Substitutions in a minibinder against a DNA alkylation repair enzyme

The target was a DNA alkylation repair enzyme from Bacillota, possibly a single domain of it: MQYFVYDYLLAMKKYVSYDYLLAMKKYVSYDDLFRIEHYVRTKQWWDTIDSLVKIYGYVGLKDKRVDQLMLKWSKDPDKWVRRVAIEHQLLRKDKMDEILLSKIIENNLDSNEFFINKAIGWALRDYSKTNPNWVNDFITRYYDHLSKLSITEGSKYI

The starting minibinder was: SQEERMRRYENGEYTEEDLAMIDKIIKMAQAAKKPIDALELTIILILVLNGQLSVEEAEELIKPFQ

In silico complex, binder last:
């Protein structure tokens, strides 16, 4: 076995982590999001989309113009663009904008799209670790309009 | 996912051309002066690692950074 191959394994782990993408956080602007939008619209595998979401999430913490962009994207005909909107607040904990979260999920109620319903479930599950009462109230309010997948996933910790 | 990338590597699914392109993009991202350039090169790297870009497609996308 060549040592070159082993070094590649170490480099791949190091350079494709979420922490590496976030290391550039200081220099990523709202305008830079439009440069990467092409990849969101043309490279639509779930793991690619979910990696790109983190960029929108981070910029949204420092630039509130992302809120209106994500609201617009939550109504996009492209389900992968809607998935970015649904997921962009993941891991915000006490910094979650609950009104924005509610509006984005409300725009995607009654969906038959697996990747949308999974994203809704994940967003609700994630936030339930911080505010379980809010998530329980949301699921109760929209019970007849949320998929079973979204309810099952979103209720895991409440 | 990182697990899938490691599985691909362990199963020999990356060609020598793939590995050379991966190495090239890593070096370019590390050398990039503008943060947005490093970010875009990282996106291209993820796509190559996931099998979502060919070597030929990656070569075209990285030209502006060379």
């Amino acid at each position: 076995m060549q040592y070159f191959v082993y070094d590649y394994l170490l480099a791949m782990k190091k350079y494709v982590s979420y922490d590496y993408l976030l290391a550039m956080k200081k220099y990523v602007s709202y305008d830079d999001l439009f440069r990467i939008e092409h990849y969101v619209r043309t490279k639509q595998w779930w793991d690619t989309i979910d990696s790109l979401v983190k960029i929108y999430g981070y910029v949204g913490l420092k630039d509130k113009r992302v809120d209106q962009l994500m609201l617009k994207w939550s109504k996009d005909p492209d389900k992968w663009v809607r998935r970015v909107a649904i997921e962009h607040q993941l891991l915000r904990k006490d910094k979650m904008d609950e009104i924005l979260l509610s509006k984005i999920i409300e725009n995607n109620l009654d969906s038959n799209e697996f990747f949308i319903n999974k994203a809704i479930g994940w967003a609700l599950r994630d936030y339930s670790k911080t505010n379980p009462n809010w998530v329980n109230d949301f699921i109760t309010r929209y019970y007849d309009h949320l998929s079973k997948l979204s309810i099952t996933e979103g209720s895991k910790y409440i | 996912s990182q697990e899938e990338r490691m599985r691909r590597y362990e199963n020999g699914e990356y060609t020598e051309e793939d590995l050379a392109m991966i190495d090239k993009i890593i070096k370019m991202a590390q050398a990039a002066k503008k943060p947005i350039d490093a970010l875009e090169l990282t996106i291209i790297l993820i796509l190559v690692l996931n099998g979502q870009l060919s070597v030929e497609e990656a070569e075209e996308l990285i030209k502006p950074f060379q």

All structures and binding outcomes here are model predictions, not experimental findings.

The first design changed the binder's A to F at position 29 and E to M at position 40, and came out behind the starting reference in the prediction. E40 had formed a salt bridge with target R35 and both hydrogen-bonded to and packed against target Y39, while A29 had no steady partner. The variant could not be placed confidently. Losing the carboxylate is a plausible cause, though F29 may have contributed.

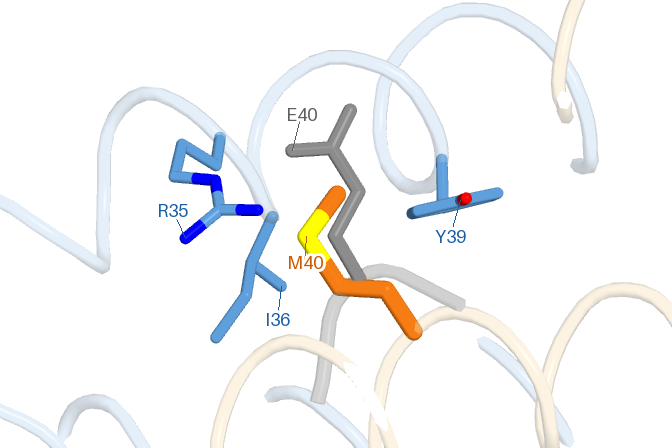
E to M at position 40 near target R35, I36 and Y39, with the old side chain gray, the new one orange and target residues blue. The close-ups each come from a single predicted structure, whose polar contacts are dashed; some don't hold up in repeat predictions, and the text doesn't count them.

Q to M at position 2, with A to I at position 29, came out ahead in the prediction. Q2 had only grazed target K13 and V16, whereas M2 lay against target Q44. On helix 2, I29 reached target Y15, giving that ring a hydrophobic partner. Either contact could have helped, and the pair became the reference.

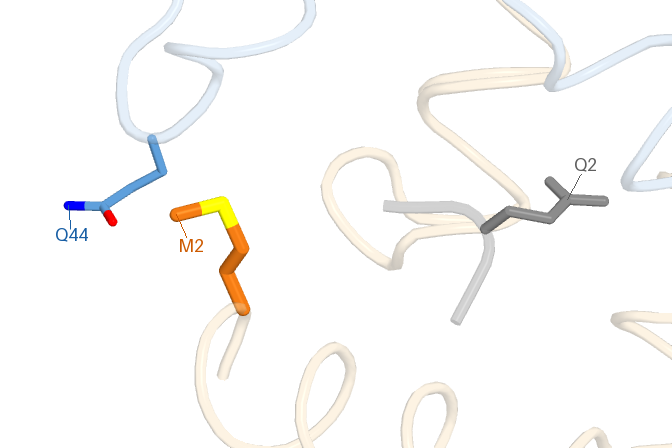
Q to M at position 2 beside target Q44, with the old binder overlaid on the new pose.

Substituting E to R at position 40 and L to F at position 47 put the next design far behind, with no reliable predicted pose. Both original helix 3 residues had touched target Y39. Arginine also put a positive charge where glutamate had paired with target R35, so repulsion is a reasonable suspicion.

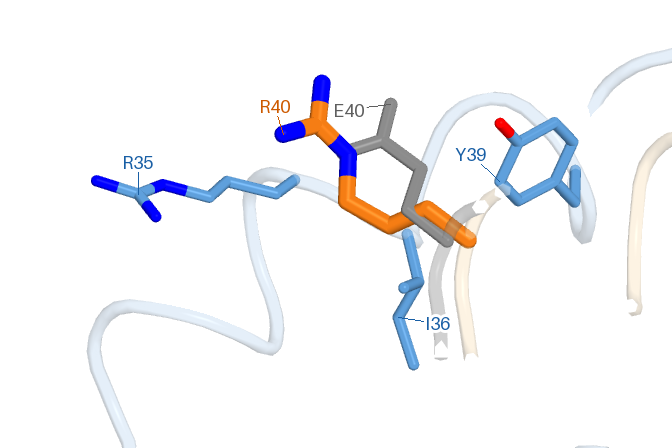
E to R at position 40, with target R35, I36 and Y39.

A design with I to V at position 36 and L to M at position 49 fell behind in the prediction. On helix 3, V36 still packed against target D32 and R35, and M49 against target V16. The binder even added contacts, from Y9 to target L9 and from L39 to target I36, leaving the setback unexplained.

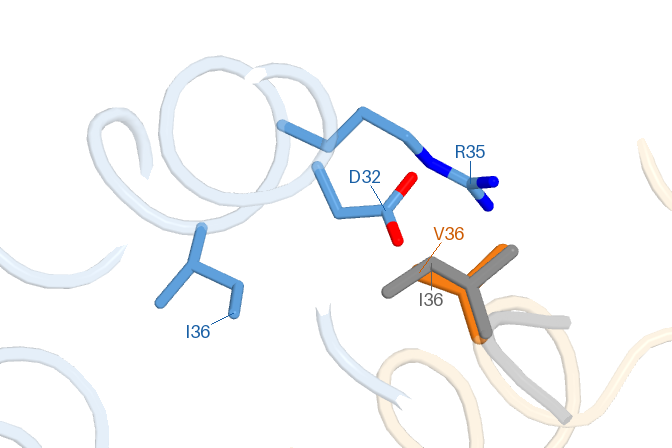
I to V at position 36, with target D32, R35 and I36.

A to Y at position 38 and I to L at position 44 also came out behind. Tyrosine, like alanine, only brushed target M24, and L44 kept the contact with target Y39. Despite gains elsewhere, binder L39, T42 and I43 lost target M24, Y20 and I36, respectively, suggesting that helix 3 sat less snugly.

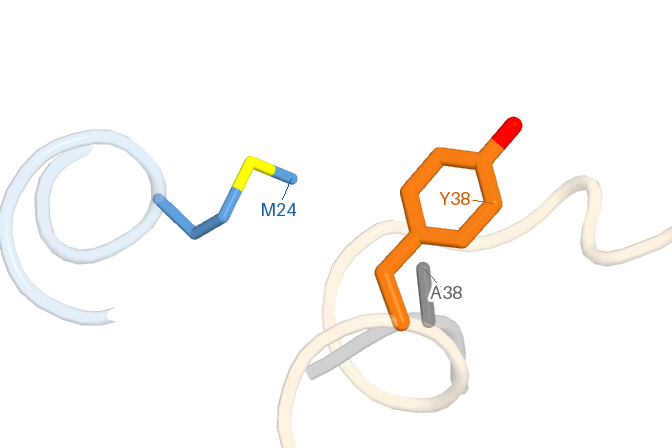
A to Y at position 38 beside target M24.

With L to M at position 19 and I to G at position 36, the design trailed the reference in the prediction. The pose shifted, and M19 on helix 2 merely grazed target K13, where leucine had had no steady contact. Glycine gave up the packing against target D32 and R35 and may also have weakened the start of helix 3.

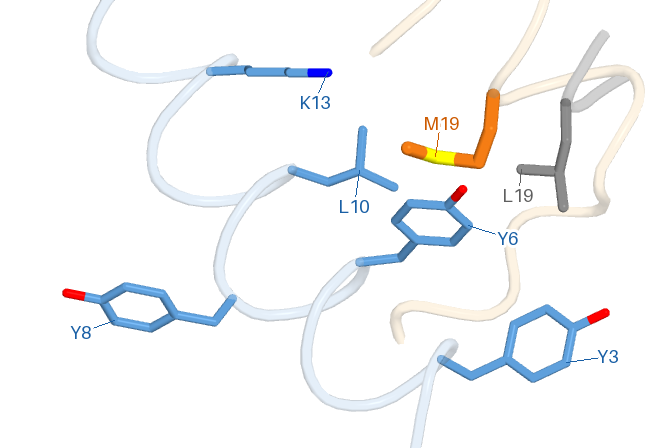
L to M at position 19, with target residues including L10 and K13.

The combination of A to E at position 20 and L to M at position 47 came out far ahead in the prediction and became the reference. Neither residue at position 20 held a target contact, and M47 packed on target Y39 as leucine had. The gains lay elsewhere: binder I29 met target Y20, binder L39 met target I36, and binder Q52 hydrogen-bonded to the target K43 backbone. Flexible methionine may have let the helix settle, but its share cannot be separated from glutamate's.

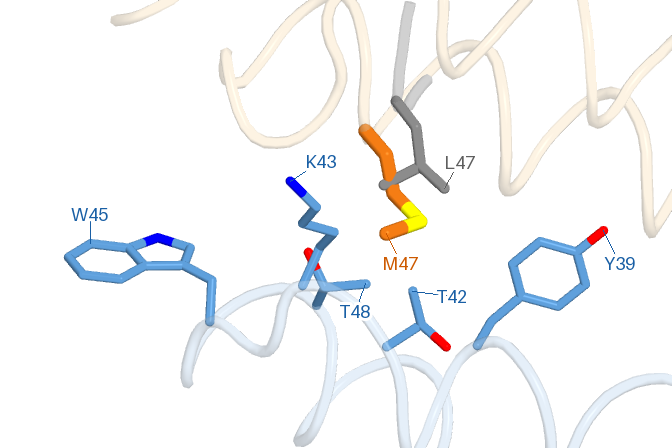
L to M at position 47, with target Y39, T42, K43, W45 and T48.

A to W at position 38, together with I to L at position 43, landed far behind. Tryptophan packed against target M24, which alanine had only brushed. However, I43 had touched target L21, I36, Y39 and L52, and leucine kept just L21 and Y39. Binder I29 and T42 also lost target Y20. The added bulk, the altered branching or both probably spoiled the fit.

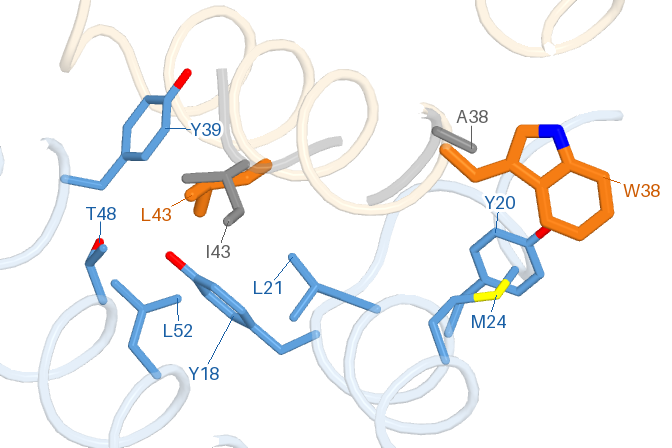
I to L at position 43 and A to W at position 38, with target residues including L21, M24, Y39 and L52.

Next came L to F at position 39 and I to V at position 46, which finished behind in the prediction. F39 retained leucine's partners, target L21, M24, I36 and I55, and added V28. The shorter V46 kept target Y18 but exchanged L21 for S17, and binder I29 lost target Y20. The ring's longer reach did not bring a net benefit in this pairing.

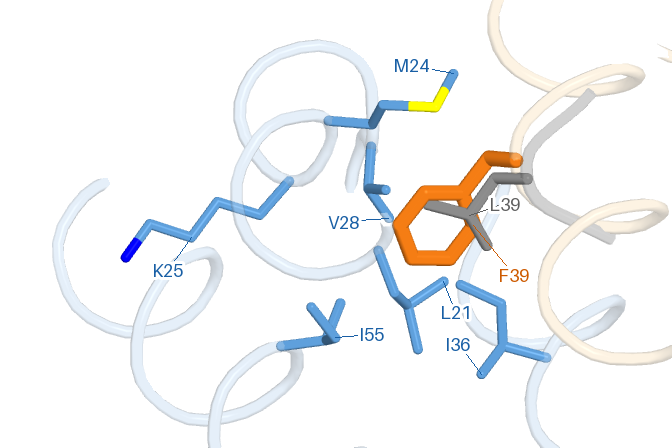
L to F at position 39, with target L21, M24, K25, V28, I36 and I55.

Swapping I to L at position 29 and L to I at position 39 left the design behind the reference. Residue 29 moved from target Y20 to Y15. I39 held only target M24, losing L21, I36 and I55. These isomers are about equally hydrophobic, so shape presumably mattered.

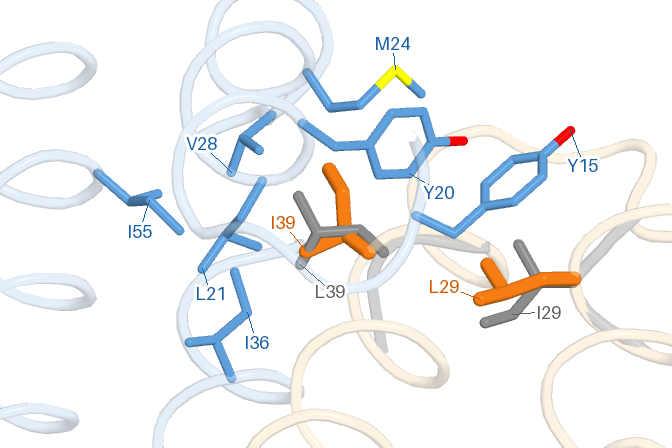
L to I at position 39 and I to L at position 29, with target residues including Y15, Y20 and M24.

The prediction placed A to G at position 38, with M to I at position 47, far behind. G38 lost alanine's light touch on target M24, and I47 left target Y39 for K43 and T48. The pose shifted, and binder E57 lost its salt bridge to target K43. Both new residues favor helices less than the old ones, which may have unsettled helix 3.

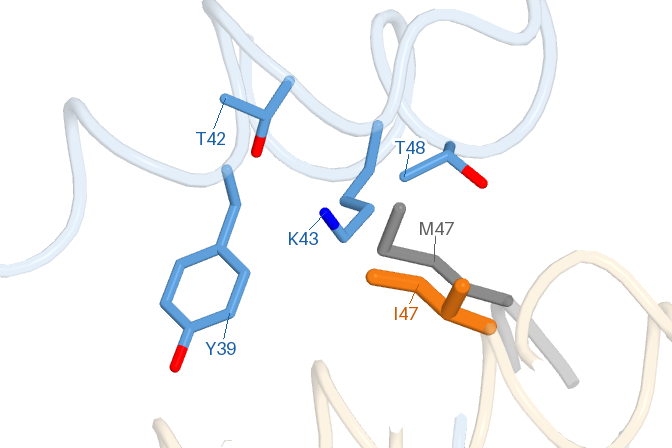
M to I at position 47, with target Y39, T42, K43 and T48.

M to V at position 2 and E to Q at position 57 came out about level, and the reference stayed. Valine lost methionine's glancing contact with target K13, and neutral Q57 on helix 4 gave up the salt bridge to target K43. Binder Y14 and L19 reached target L10 in a shifted pose, so the bridge was either dispensable or compensated for.

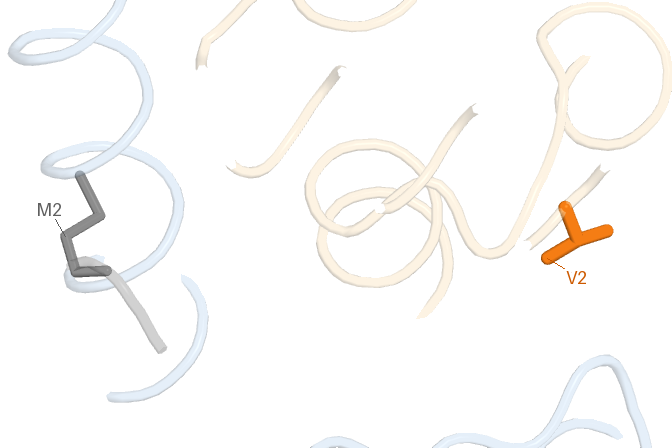
M to V at position 2, with the old binder overlaid on the new pose and no target residue close enough to draw.

On helix 1, R to K at position 5 and M to Q at position 6 made little difference in the prediction and were not kept. K5 lost arginine's faint contacts with target S17 and Y18, and residue 6 moved from target L9 to W45 as the pose shifted. This helix seemed only loosely tied to any particular partner.

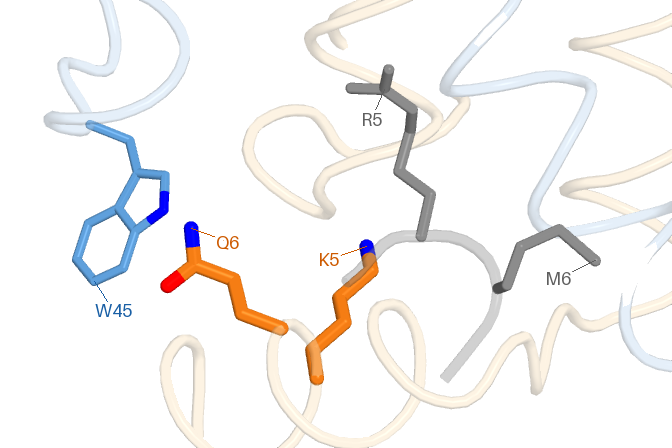
M to Q at position 6 and R to K at position 5, with target W45 and the old binder overlaid on the new pose.

A design carrying A to I at position 38 and L to I at position 45 came out behind. Light touches became real packing, for I38 against target Y20 and M24 and for I45 against target V16. Yet binder T42 lost target Y20, as it had with tyrosine and tryptophan at 38, hinting that larger residues there disturbed this contact.

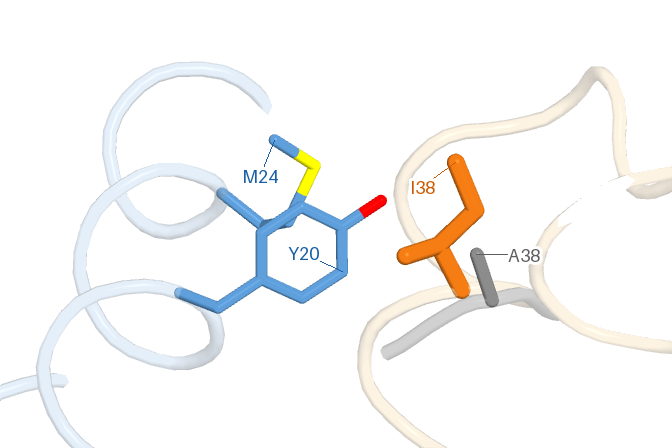
A to I at position 38, with target Y20 and M24.

L to A at position 19 and L to P at position 53 dropped the design far behind in the prediction. A19 lost leucine's packing on target V5, and P53 lost a slight contact with target K43. Binder Q52's hydrogen bond to that lysine's backbone vanished, and binder L39 and I43 lost target I36 and L21, respectively. Proline may have distorted the loop after helix 3.

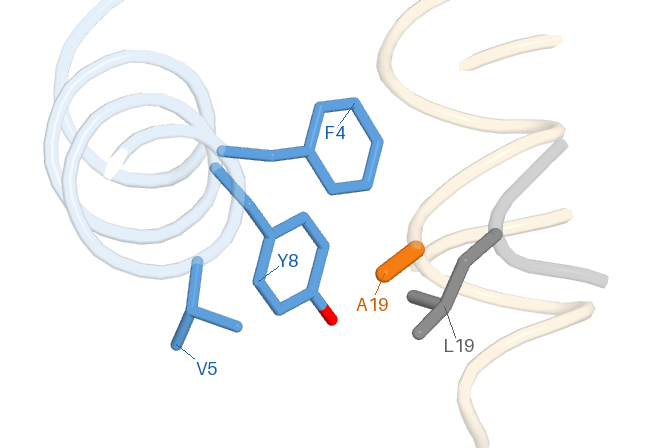
L to A at position 19, with target F4, V5 and Y8.

When M to I at position 6 was paired with I to F at position 43, the design came out far behind. I6 still packed on target L9, but F43 kept only target L52, and binder L39 lost target L21 and I36. As with leucine at 43, the site seemed to suit isoleucine's shape better.

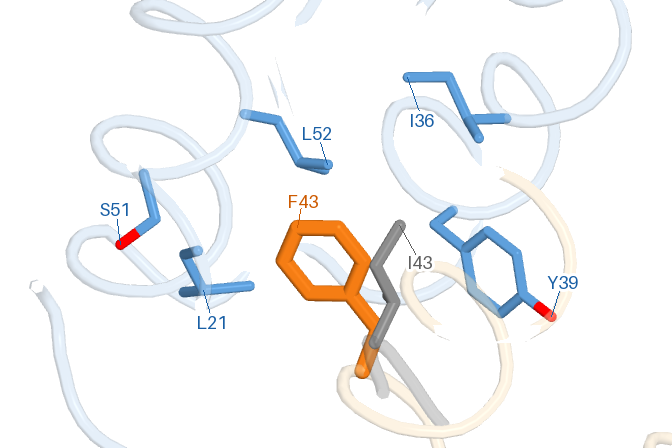
I to F at position 43, with target L21, I36, Y39, S51 and L52.

Y to K at position 9 and K to E at position 27 came out ahead in the prediction, giving a new reference. K9 on helix 1 abandoned tyrosine's packing against target V5 and L9, and position 27 on helix 2 had no steady partner either way. In the shifted pose, binder M2 met target K43, while Y14 and L19 met target L10. The L10 contacts had also appeared in designs that did not improve, so the contacts offer no clear explanation.

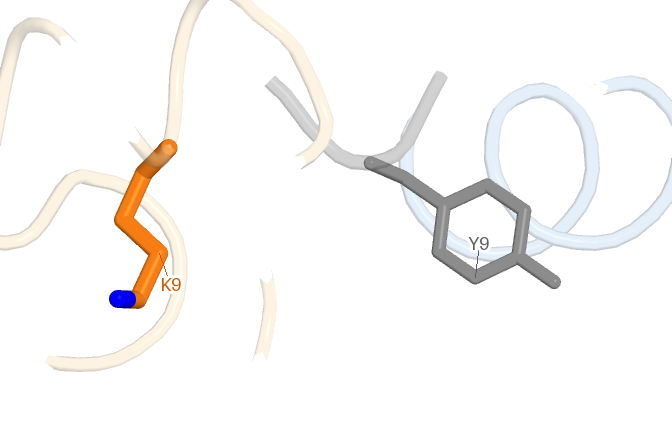
Y to K at position 9, with the old binder overlaid on the new pose and no target residue close enough to draw.

L to P at position 19, with E to F at position 57, fell behind that reference. F57 traded the salt bridge with target K43 for packing against T42 and K43. P19 lost target L10, as did binder Y14, and binder M2 and M6 lost target K43 and W45. Proline may have disrupted helix 2, loosening the binder's N-terminal region.

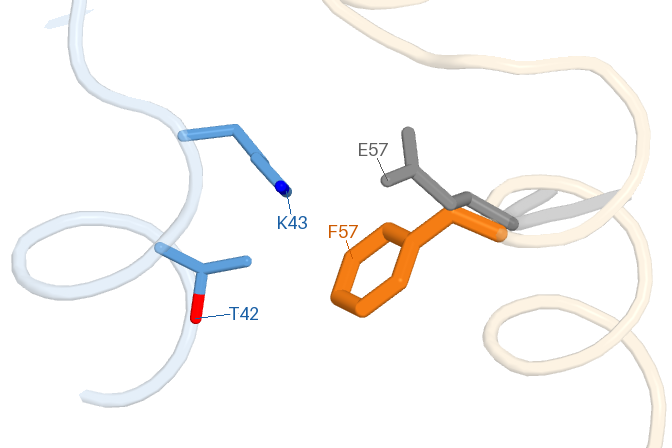
E to F at position 57, with target T42 and K43.

The best design combined M2, K9, E20, E27, I29 and M47. It came out far ahead of the start in the prediction, with a confidently modelled interface, and its sequence was: SMEERMRRKENGEYTEEDLEMIDKIIEMIQAAKKPIDALELTIILIMVLNGQLSVEEAEELIKPFQ

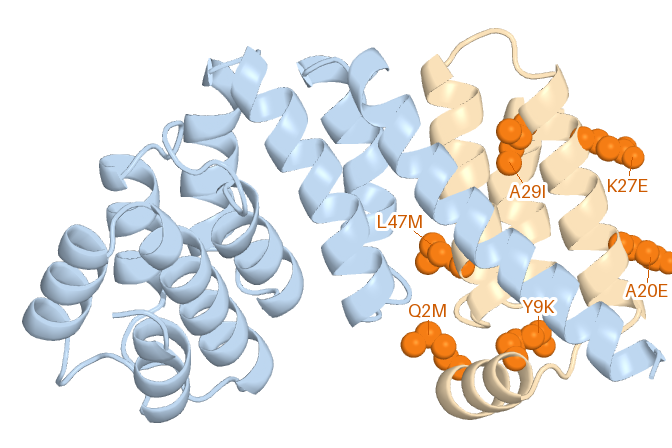
The final complex, with the target pale blue, the binder pale orange and side chains that differ from the start as orange spheres.

For this target, the predictions favored an interface carried by binder helix 3. Its center needed closely fitting aliphatic side chains: leucine at 39 against target L21, M24, I36 and I55, and isoleucine at 43 against target L21, I36, Y39 and L52. Isoleucines at 36, 44 and 46 and threonine at 42 extended that packing. Acidic residues at 37 and 40 paired with target R35, and E40 also hydrogen-bonded to target Y39. Around the edges, the favored design set I29 against target Y20, L19 against target L10, and M47 and Q52 against target K43.

Because substitutions came in pairs, the cautions are inferences. The predictions argued against removing the acid at 40, replacing the small alanine at 38, putting aromatics or leucine–isoleucine swaps at 39 and 43, and introducing glycine or proline into the helices or the loop after helix 3. Positions 2, 5 and 6 looked more forgiving, and extra contacts were no guarantee of better predicted binding.